# Fitting a minibinder to the terminase small subunit

The surface that this binder covered on the terminase small subunit had two parts. One was a helix displaying a leucine, an alanine and a tryptophan among charged side chains. The other was a neighboring patch of helices and loops, with arginines, a histidine and exposed backbone.

Target sequence: MAKAKRPVGRPTTYSQETADKICELIARGMSLRAICSSADMPAGGTVHRWLAEHQDFQEQYARAREEQADGFADEIIDIADSVAPETGEVAKAKLQIDARKWKASKLAPKKYGEKLELDADMRVKVETRSLEDIFK

Starting sequence of the 91-residue minibinder: SEIAVIYRFLSVMMAVSDNWESYSEEKQERLAEVVREKFGERGIELPKEDAGEFIIDELPSFVITLIDNPTEEDVETMREMADRVEAIINQ

Modelled complex:
């Protein structure tokens, strides 16, 4: 009878199946840290090594991050469209929008660099107050 | 005001992320220690060997979780973290 072999610890050998799963989860909005917190997923350092060693995975991963960033751009529009016109609600919405603009720019710098495009209507709703008013 | 504390925190964290590559190794190590401590207080482990890379990738998500529905403890975390990080940046 052949010896049974069981995986011990986290995966360290590149698998396209695992790479595909990581990219799917990234595209759906999970952070790499959250994905790697699962014991059956590679550690973060292993994923970074795979990205360096496998060009196909690197390109797949970049597209998944762009898809996540597109989701934040959509969220930004939704926040702007739904914000109540009260001063406190506008200030809170601006904080939430600015943080999401920042994250999108880090996820997909080619598409969302420092020039994330916003709905023109959002400028009217959110930019009615100066930053100085927000910090009072 | 609470809004001002949160906005300052966001601004400081953006500066760390955006300028990371320009900081000296000493400054990077000190910043990474603060971030690792604060992530750890919330149950988020950052490996020492990957701290800088994780700061670039994970900090925005961490910031968003704090600012979306902040508790009073979250606001105090933001104030303390911003103070410590800003002090390091300006040294």

The binder met this surface mainly through its first and third helices. Each variant carried one or two swaps and was compared with the template, meaning the best design up to that point. All structures and effects described here are predictions from a model, and none was tested in the laboratory.

## Along the target's tryptophan helix

The first variant, I67Y, changed an isoleucine in binder helix 3 that only grazed target L95, Q96 and A99. Predicted binding was far weaker. The variant could not be placed on the target with confidence, so its contacts were unknown, but the larger tyrosine ring may have lacked room.

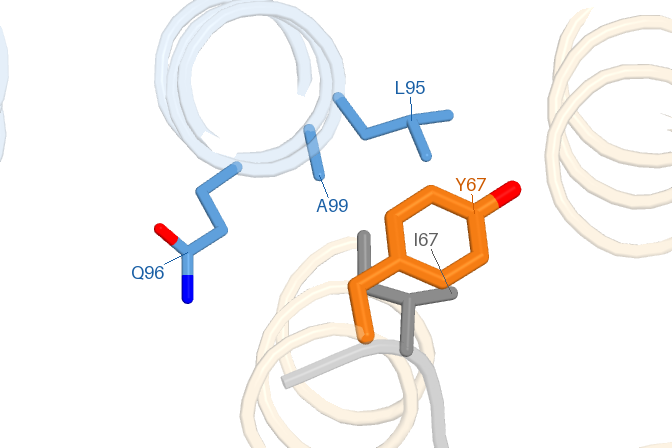
I67Y overlaid on the template's pose, with the old side chain in gray, the new one in orange and target L95, Q96 and A99 in blue. In every panel, a dashed line is a polar contact in that particular model; the text goes by what most predictions agree on, which may be fewer bonds.

M13D and P60M came together. Binder M13 had rested on target W102, and binder P60 on both W102 and K103. The pair was computed to be unfavorable. The binder shifted, D13 made no lasting contact, and M60 kept only K103, while binder V63 also left W102. Stripping nonpolar cover from the tryptophan was a likely cause, though the blame could not be divided between the swaps.

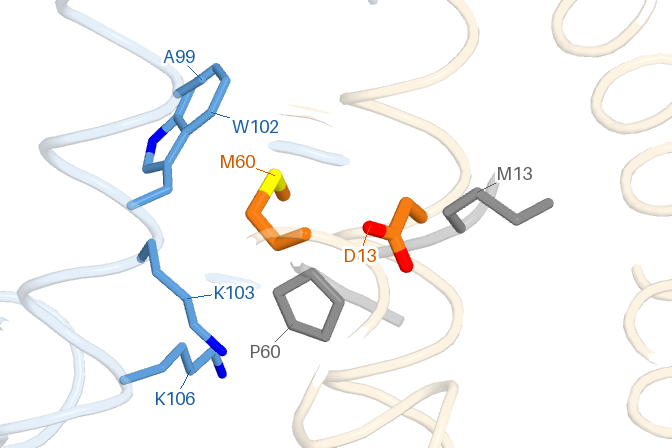
P60M and M13D beside target A99, W102, K103 and K106.

D57L replaced a helix 3 aspartate that formed a salt bridge with target R65. This variant was predicted to bind more weakly. The leucine merely brushed target R65 and K106, suggesting that a nonpolar side chain was a poor substitute for a carboxylate among these basic neighbors.

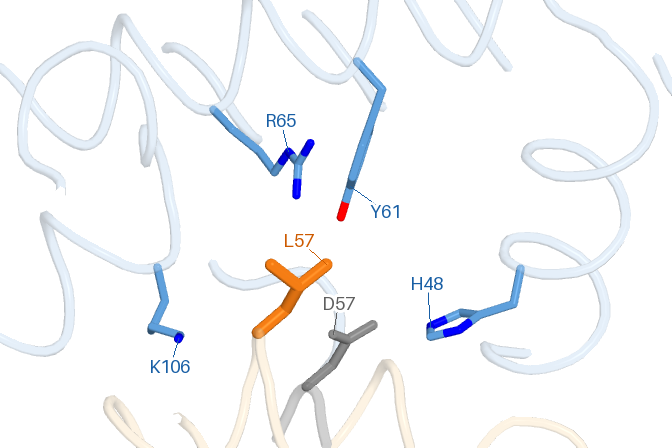
D57L with target H48, Y61, R65 and K106.

I6L altered a residue lying against target L95, and its companion D50E lengthened a loop aspartate at the edge of target G45. Predicted binding was essentially unchanged. L6 still met L95, E50 found no stable partner, and binder E53 lost its hydrogen bond to target H48. New contacts around target K92 and L95 may have offset that loss.

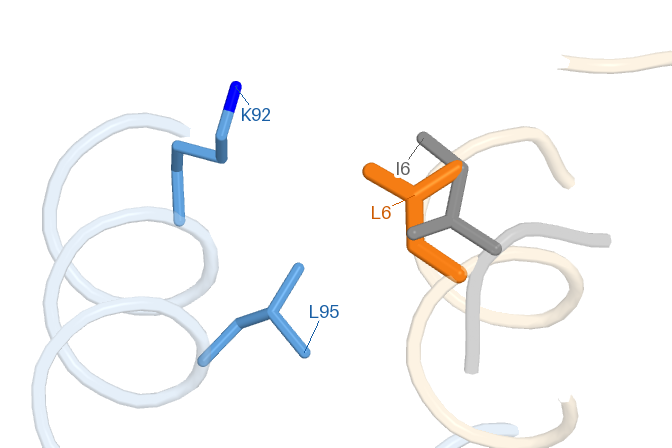
I6L next to target K92 and L95.

L10F enlarged a helix 1 leucine seated on target A99 and W102. By the score, it was level with the template. The phenylalanine kept both partners and also reached target D98 and L118, while binder Y7 slipped off target K94. The site apparently had room for a ring without rewarding it.

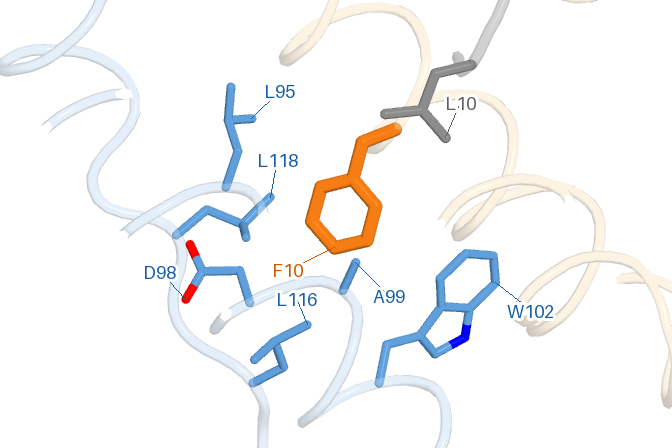
L10F among target D98, A99, W102 and L118.

Y7E was paired with S17H. Binder Y7 had leaned on target K94 and L95 and hydrogen-bonded to D98, while binder S17 touched target W102. The result was neither a predicted gain nor a loss. E7 retained only L95, but H17 spanned target W102 and K106, so changes at opposite ends of helix 1 may have canceled out.

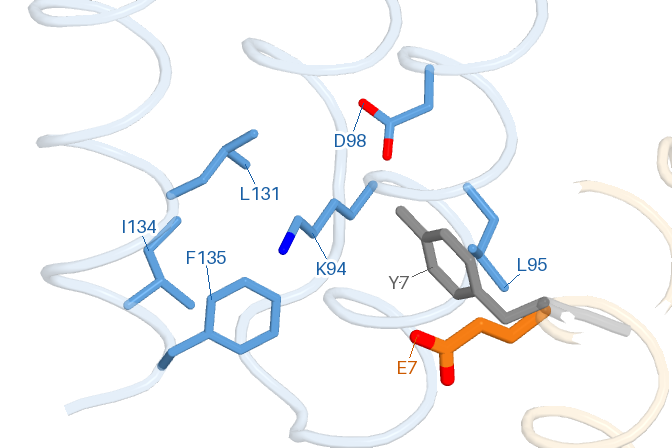
Y7E facing target K94, L95 and D98.

Another variant combined L10D, at the leucine on target A99 and W102, with D68A, at a loop aspartate salt-bridged to target R100. The predicted loss was large, and no reliable pose emerged. Burying a charge on a nonpolar patch is generally costly, and alanine cannot form a salt bridge, so either swap or both could have been responsible.

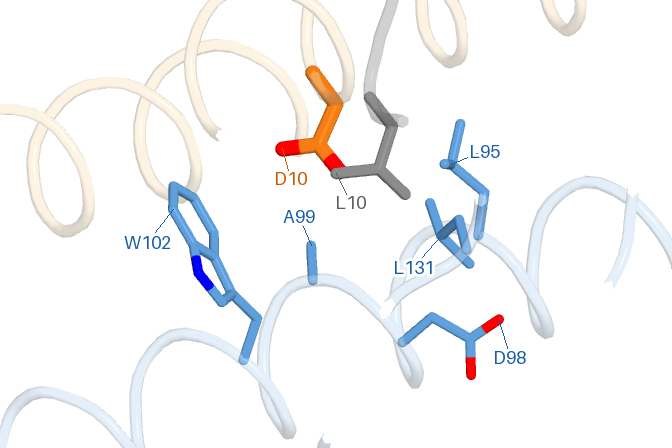
L10D near target L95, D98, A99 and W102.

D18L removed the helix 1 carboxylate that paired with target K106. It was computed to be roughly neutral. The leucine had no persistent contact, but the binder repositioned and its S17 gained a hydrogen bond to target W102. This salt bridge seemed dispensable, and the starting design remained the template.

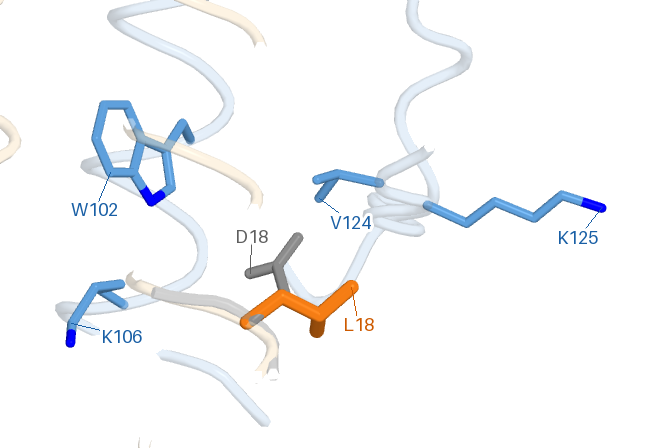
D18L alongside target W102 and K106.

## The binder loop near target R33, and the target's lysines

L46I changed a binder loop leucine that had no consistent contact with the target. Predicted binding was stronger, and this variant became the template. I46 only skimmed target R33, but elsewhere binder Y7 gained a hydrogen bond to target K94, and binder S17 bonded to target K106. The local contact did not explain the gain; the differently branched side chain may have adjusted how the helices sat.

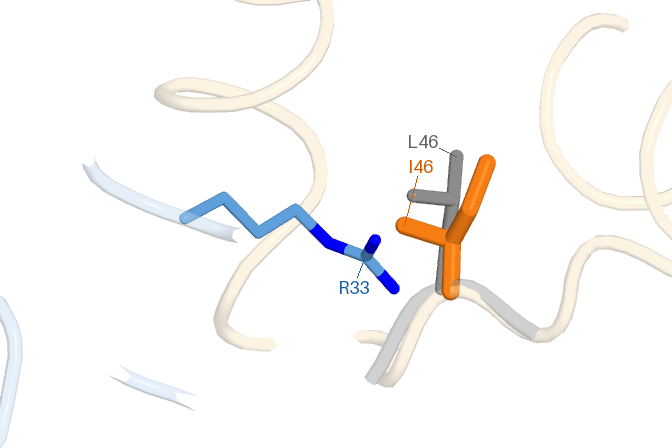
L46I near target R33, with the earlier binder superimposed on the new pose.

Y7F and S61Q followed. Binder Y7 was now hydrogen-bonded to target K94 and D98 and lay against L95, while binder S61 bonded to target K103. The pair was superior by the score, and both swaps were carried forward. F7 rested on K94 and L95, and Q61 kept the bond to K103 while also lying along that lysine. Binder E58 gained a salt bridge to target R33 as binder D57 lost its own to R65. Closer packing on the lysines' hydrocarbon stems may have helped, but neither swap was tried alone.

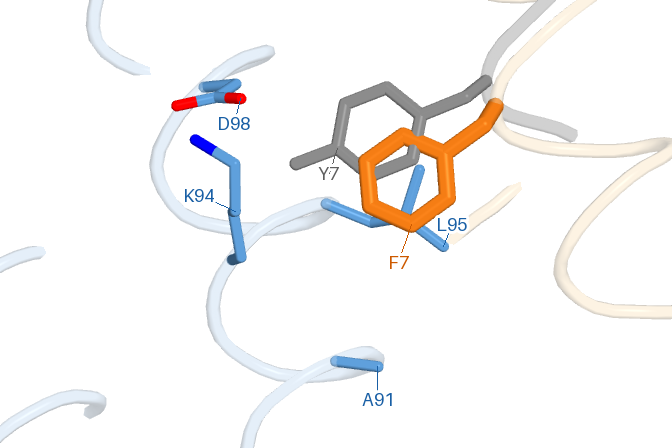
Y7F with target A91, K94, L95 and D98.

## Between target H48 and W102

E53K reversed the charge of a glutamate hydrogen-bonded to target H48, while V63L enlarged a valine on target W102. Together they produced a predicted loss. In the shifted pose, K53 scarcely reached H48, and although L63 stayed on W102, binder L10 came off it. The salt bridge from binder E58 to target R33 also disappeared. Either the missing hydrogen bond or crowding at the tryptophan could have unsettled the fit.

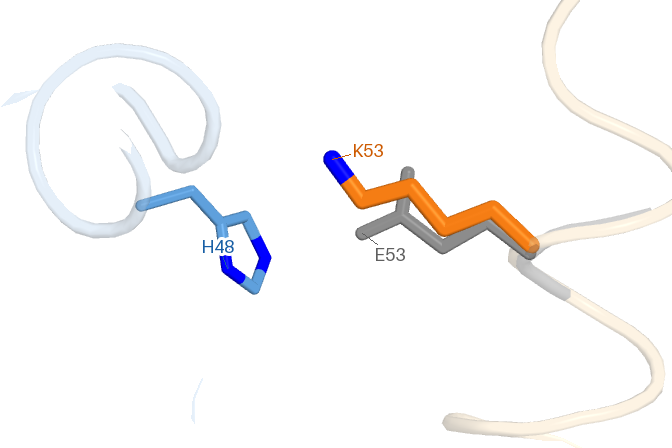
E53K beside target H48, with the template overlaid on the variant's pose.

L10N was combined with D18W. Binder L10 had covered target D98, A99 and W102, and binder D18 had a hydrogen bond to W102 and a salt bridge to K106. The variant was inferior by the score. W18 settled against W102 and K106, but N10 made only glancing contacts, and binder Q61 let go of target K103. Since the binder had tolerated losing D18 earlier, the polar residue at position 10 was the likelier cause.

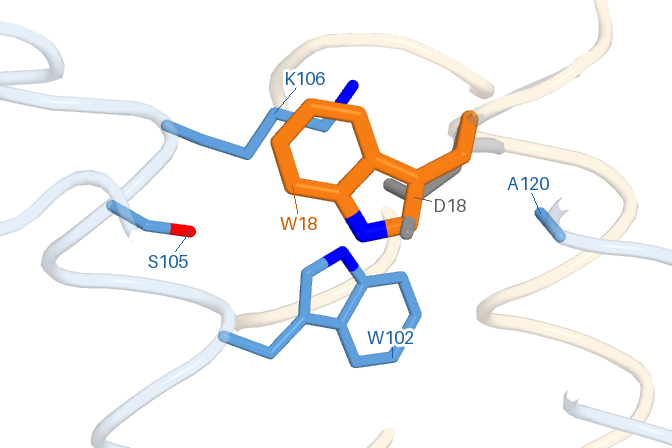
D18W near target W102 and K106, with the earlier binder aligned to the new pose.

E53D shortened the glutamate bonded to target H48, and F62L replaced a phenylalanine in faint contact with target R33. This combination was predicted to bind far more weakly. The binder moved, D53 touched H48 without a hydrogen bond, and L62 had no regular partner. Polar links to target R33, W102 and K106 were lost too. Shorter reach at position 53 may have mattered, as may the loss of a ring supporting the binder's own fold.

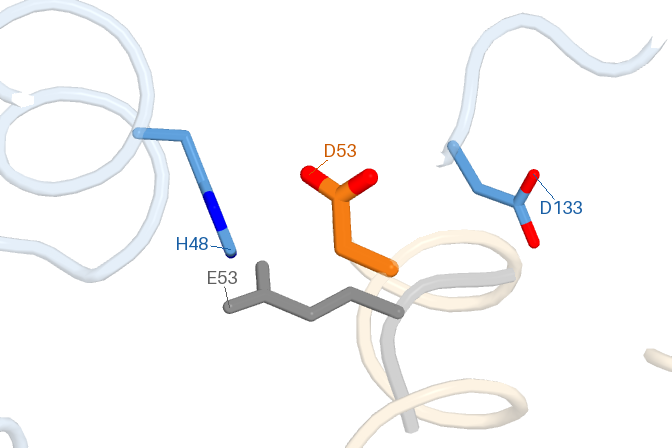
E53D with target H48 and D133, the template superimposed on the variant's pose.

L10Y and F54L changed the leucine on target D98, A99 and W102 and a phenylalanine just within reach of target R33. They were computed to be unfavorable. Y10 kept those partners and hydrogen-bonded to the backbone of D98, and L54 met target L32. However, the pose moved, and binder S17 and P60 lost contacts with target K106. The local additions perhaps cost more elsewhere than they supplied.

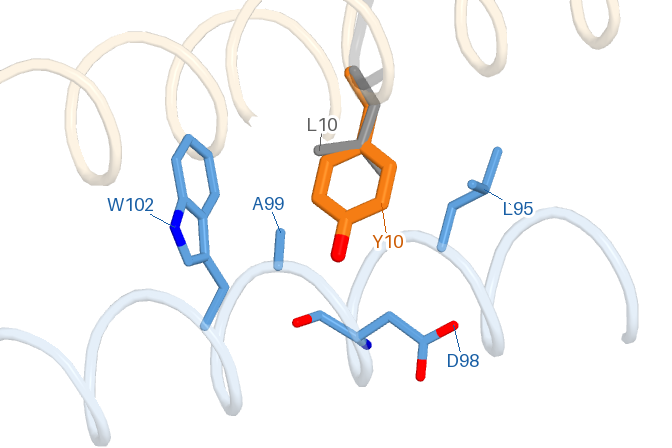
L10Y among target L95, D98, A99 and W102, with the earlier binder placed on the new pose.

## The end of binder helix 3

I67V trimmed an isoleucine that in this template sat on target L95, while D68M replaced the aspartate linked to target Q96 by a hydrogen bond and to R100 by a salt bridge. Predicted binding was much weaker, with no dependable pose to inspect. Every variant altering binder position 67 or 68 had fared this way, hinting that this corner anchored the binder, although D68 was never changed alone.

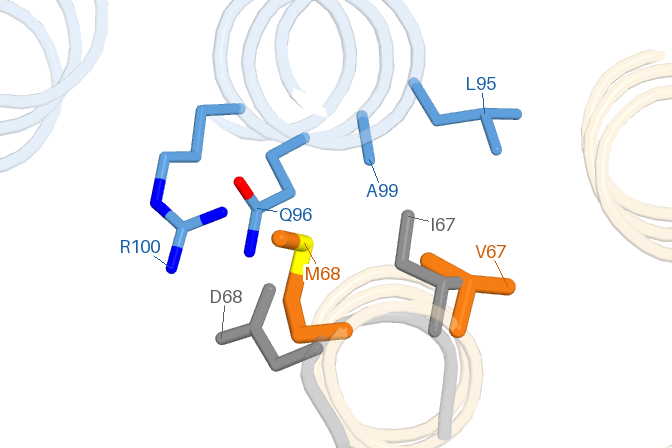
D68M and I67V overlaid on the template's pose, near target L95, Q96, A99 and R100.

## The patch around target S31 and H48

E53Y and E58D changed two helix 3 glutamates. Binder E53 had hydrogen-bonded to target H48. Binder E58 had bonded to target S31 and the backbone of R33, and formed a salt bridge with that arginine. The variant was predicted to bind more tightly and became the template.

Y53 lay against target G45 and H48, D58 hydrogen-bonded to the backbone of target L32 and R33, and binder D50 engaged target G44. Some hydrogen bonds to the target's tryptophan helix were lost. The shorter carboxylate plausibly fitted the backbone amides at the start of a target helix, while tyrosine offered broad packing that lysine and aspartate at position 53 could not. Their separate contributions remained unknown.

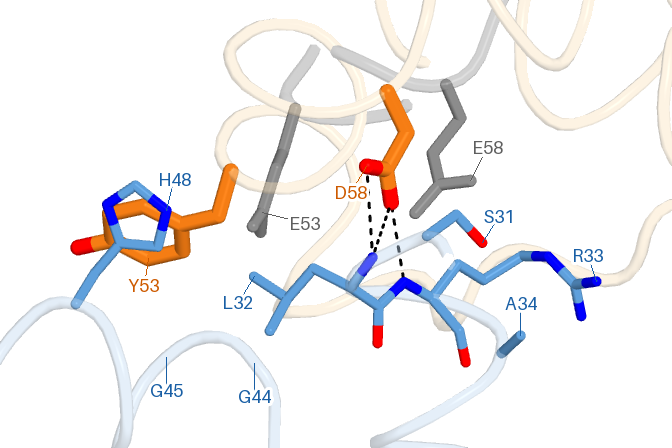
E58D and E53Y with target S31, L32, R33, G44, G45 and H48.

## The nonpolar face around target L95 and W102

F7W was joined by F62L. Binder F7 had rested on target K94 and L95, and binder F62 now lay against target R33. The outcome was a predicted loss. W7 kept its neighbors and added target D98, whereas L62 hardly touched R33. F62L had now appeared in two weaker variants, which cast suspicion on it without isolating its effect.

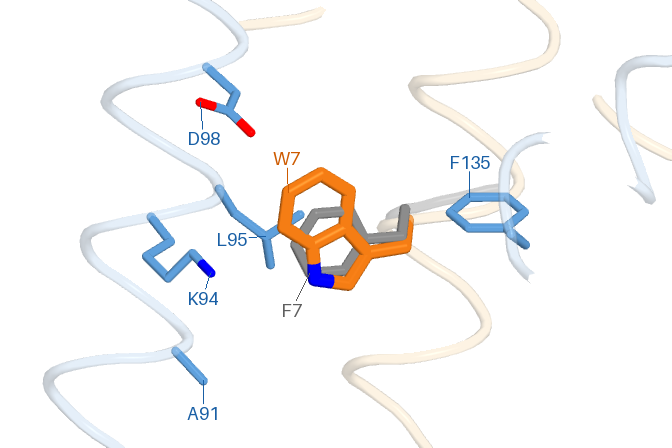
F7W beside target A91, K94, L95 and D98.

L59M exchanged a helix 3 leucine on target W102 for a more flexible side chain. It was inferior to the template by the score. M59 still met W102, and hydrogen bonds formed to target W102 and K106, but binder M13 left the tryptophan and binder D57 lost contact with target L32 and Y61. Leucine's branched shape may have held the surrounding interface in better register.

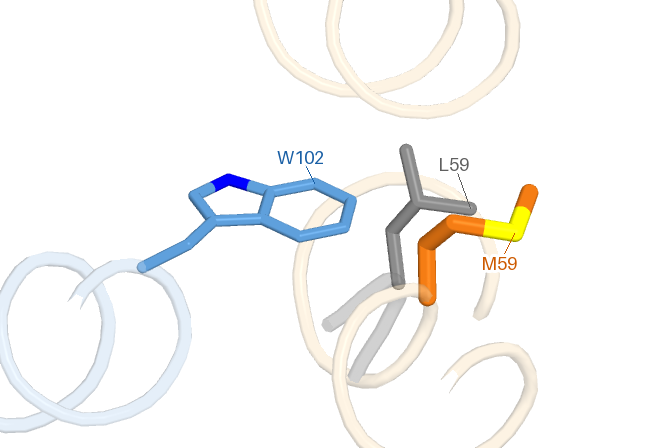
L59M against target W102.

## What the target's surface asked of a binder

The best design overall was the template carrying Y7F, L46I, E53Y, E58D and S61Q. It was predicted to bind far more tightly than the start, and its interface was modeled with confidence.

Final sequence: SEIAVIFRFLSVMMAVSDNWESYSEEKQERLAEVVREKFGERGIEIPKEDAGYFIIDDLPQFVITLIDNPTEEDVETMREMADRVEAIINQ

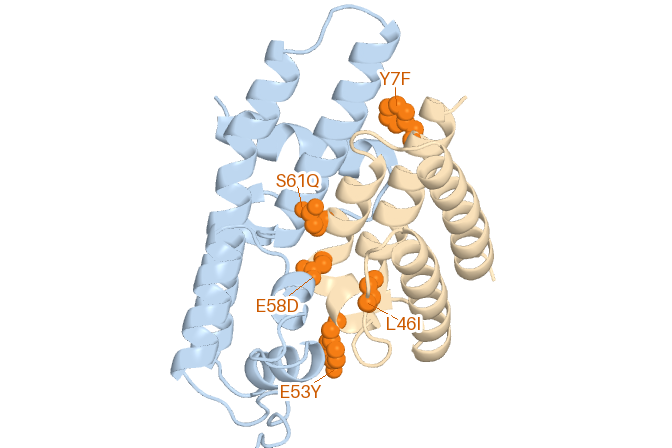
The final complex, with the target in pale blue, the binder in pale orange and side chains that differ from the start as orange spheres.

The predictions favored a nonpolar cover over target L95, A99 and W102. Binder I3, I6 and F7 gathered at L95, and binder L10, M13, M14, L59, P60 and V63 surrounded W102, with I64 on target A99. Binder position 10 accepted leucine or phenylalanine, whereas position 59 preferred leucine to methionine and position 67 strongly preferred isoleucine to tyrosine. At the polar rim, the favored design paired binder Q61 with target K103 and binder D68 with target R100. The charge at binder position 18 appeared optional.

On the neighboring patch, the predictions favored binder Y53 against target H48 together with a short carboxylate, D58, at the backbone of target L32 and R33. They also supported keeping binder D57 near target H48, Y61 and R65, retaining the rings of binder F54 and F62 beside target R33, and using isoleucine at loop position 46.

The changes to avoid, with the caveat that most came in pairs, were polar residues at binder positions 10 and 13, replacing P60 or D68, leucine at 57 or 62, and a bulky ring at 67. Extra contacts at a swapped residue did not guarantee a predicted gain, so each swap had to be judged by the fit of the whole interface.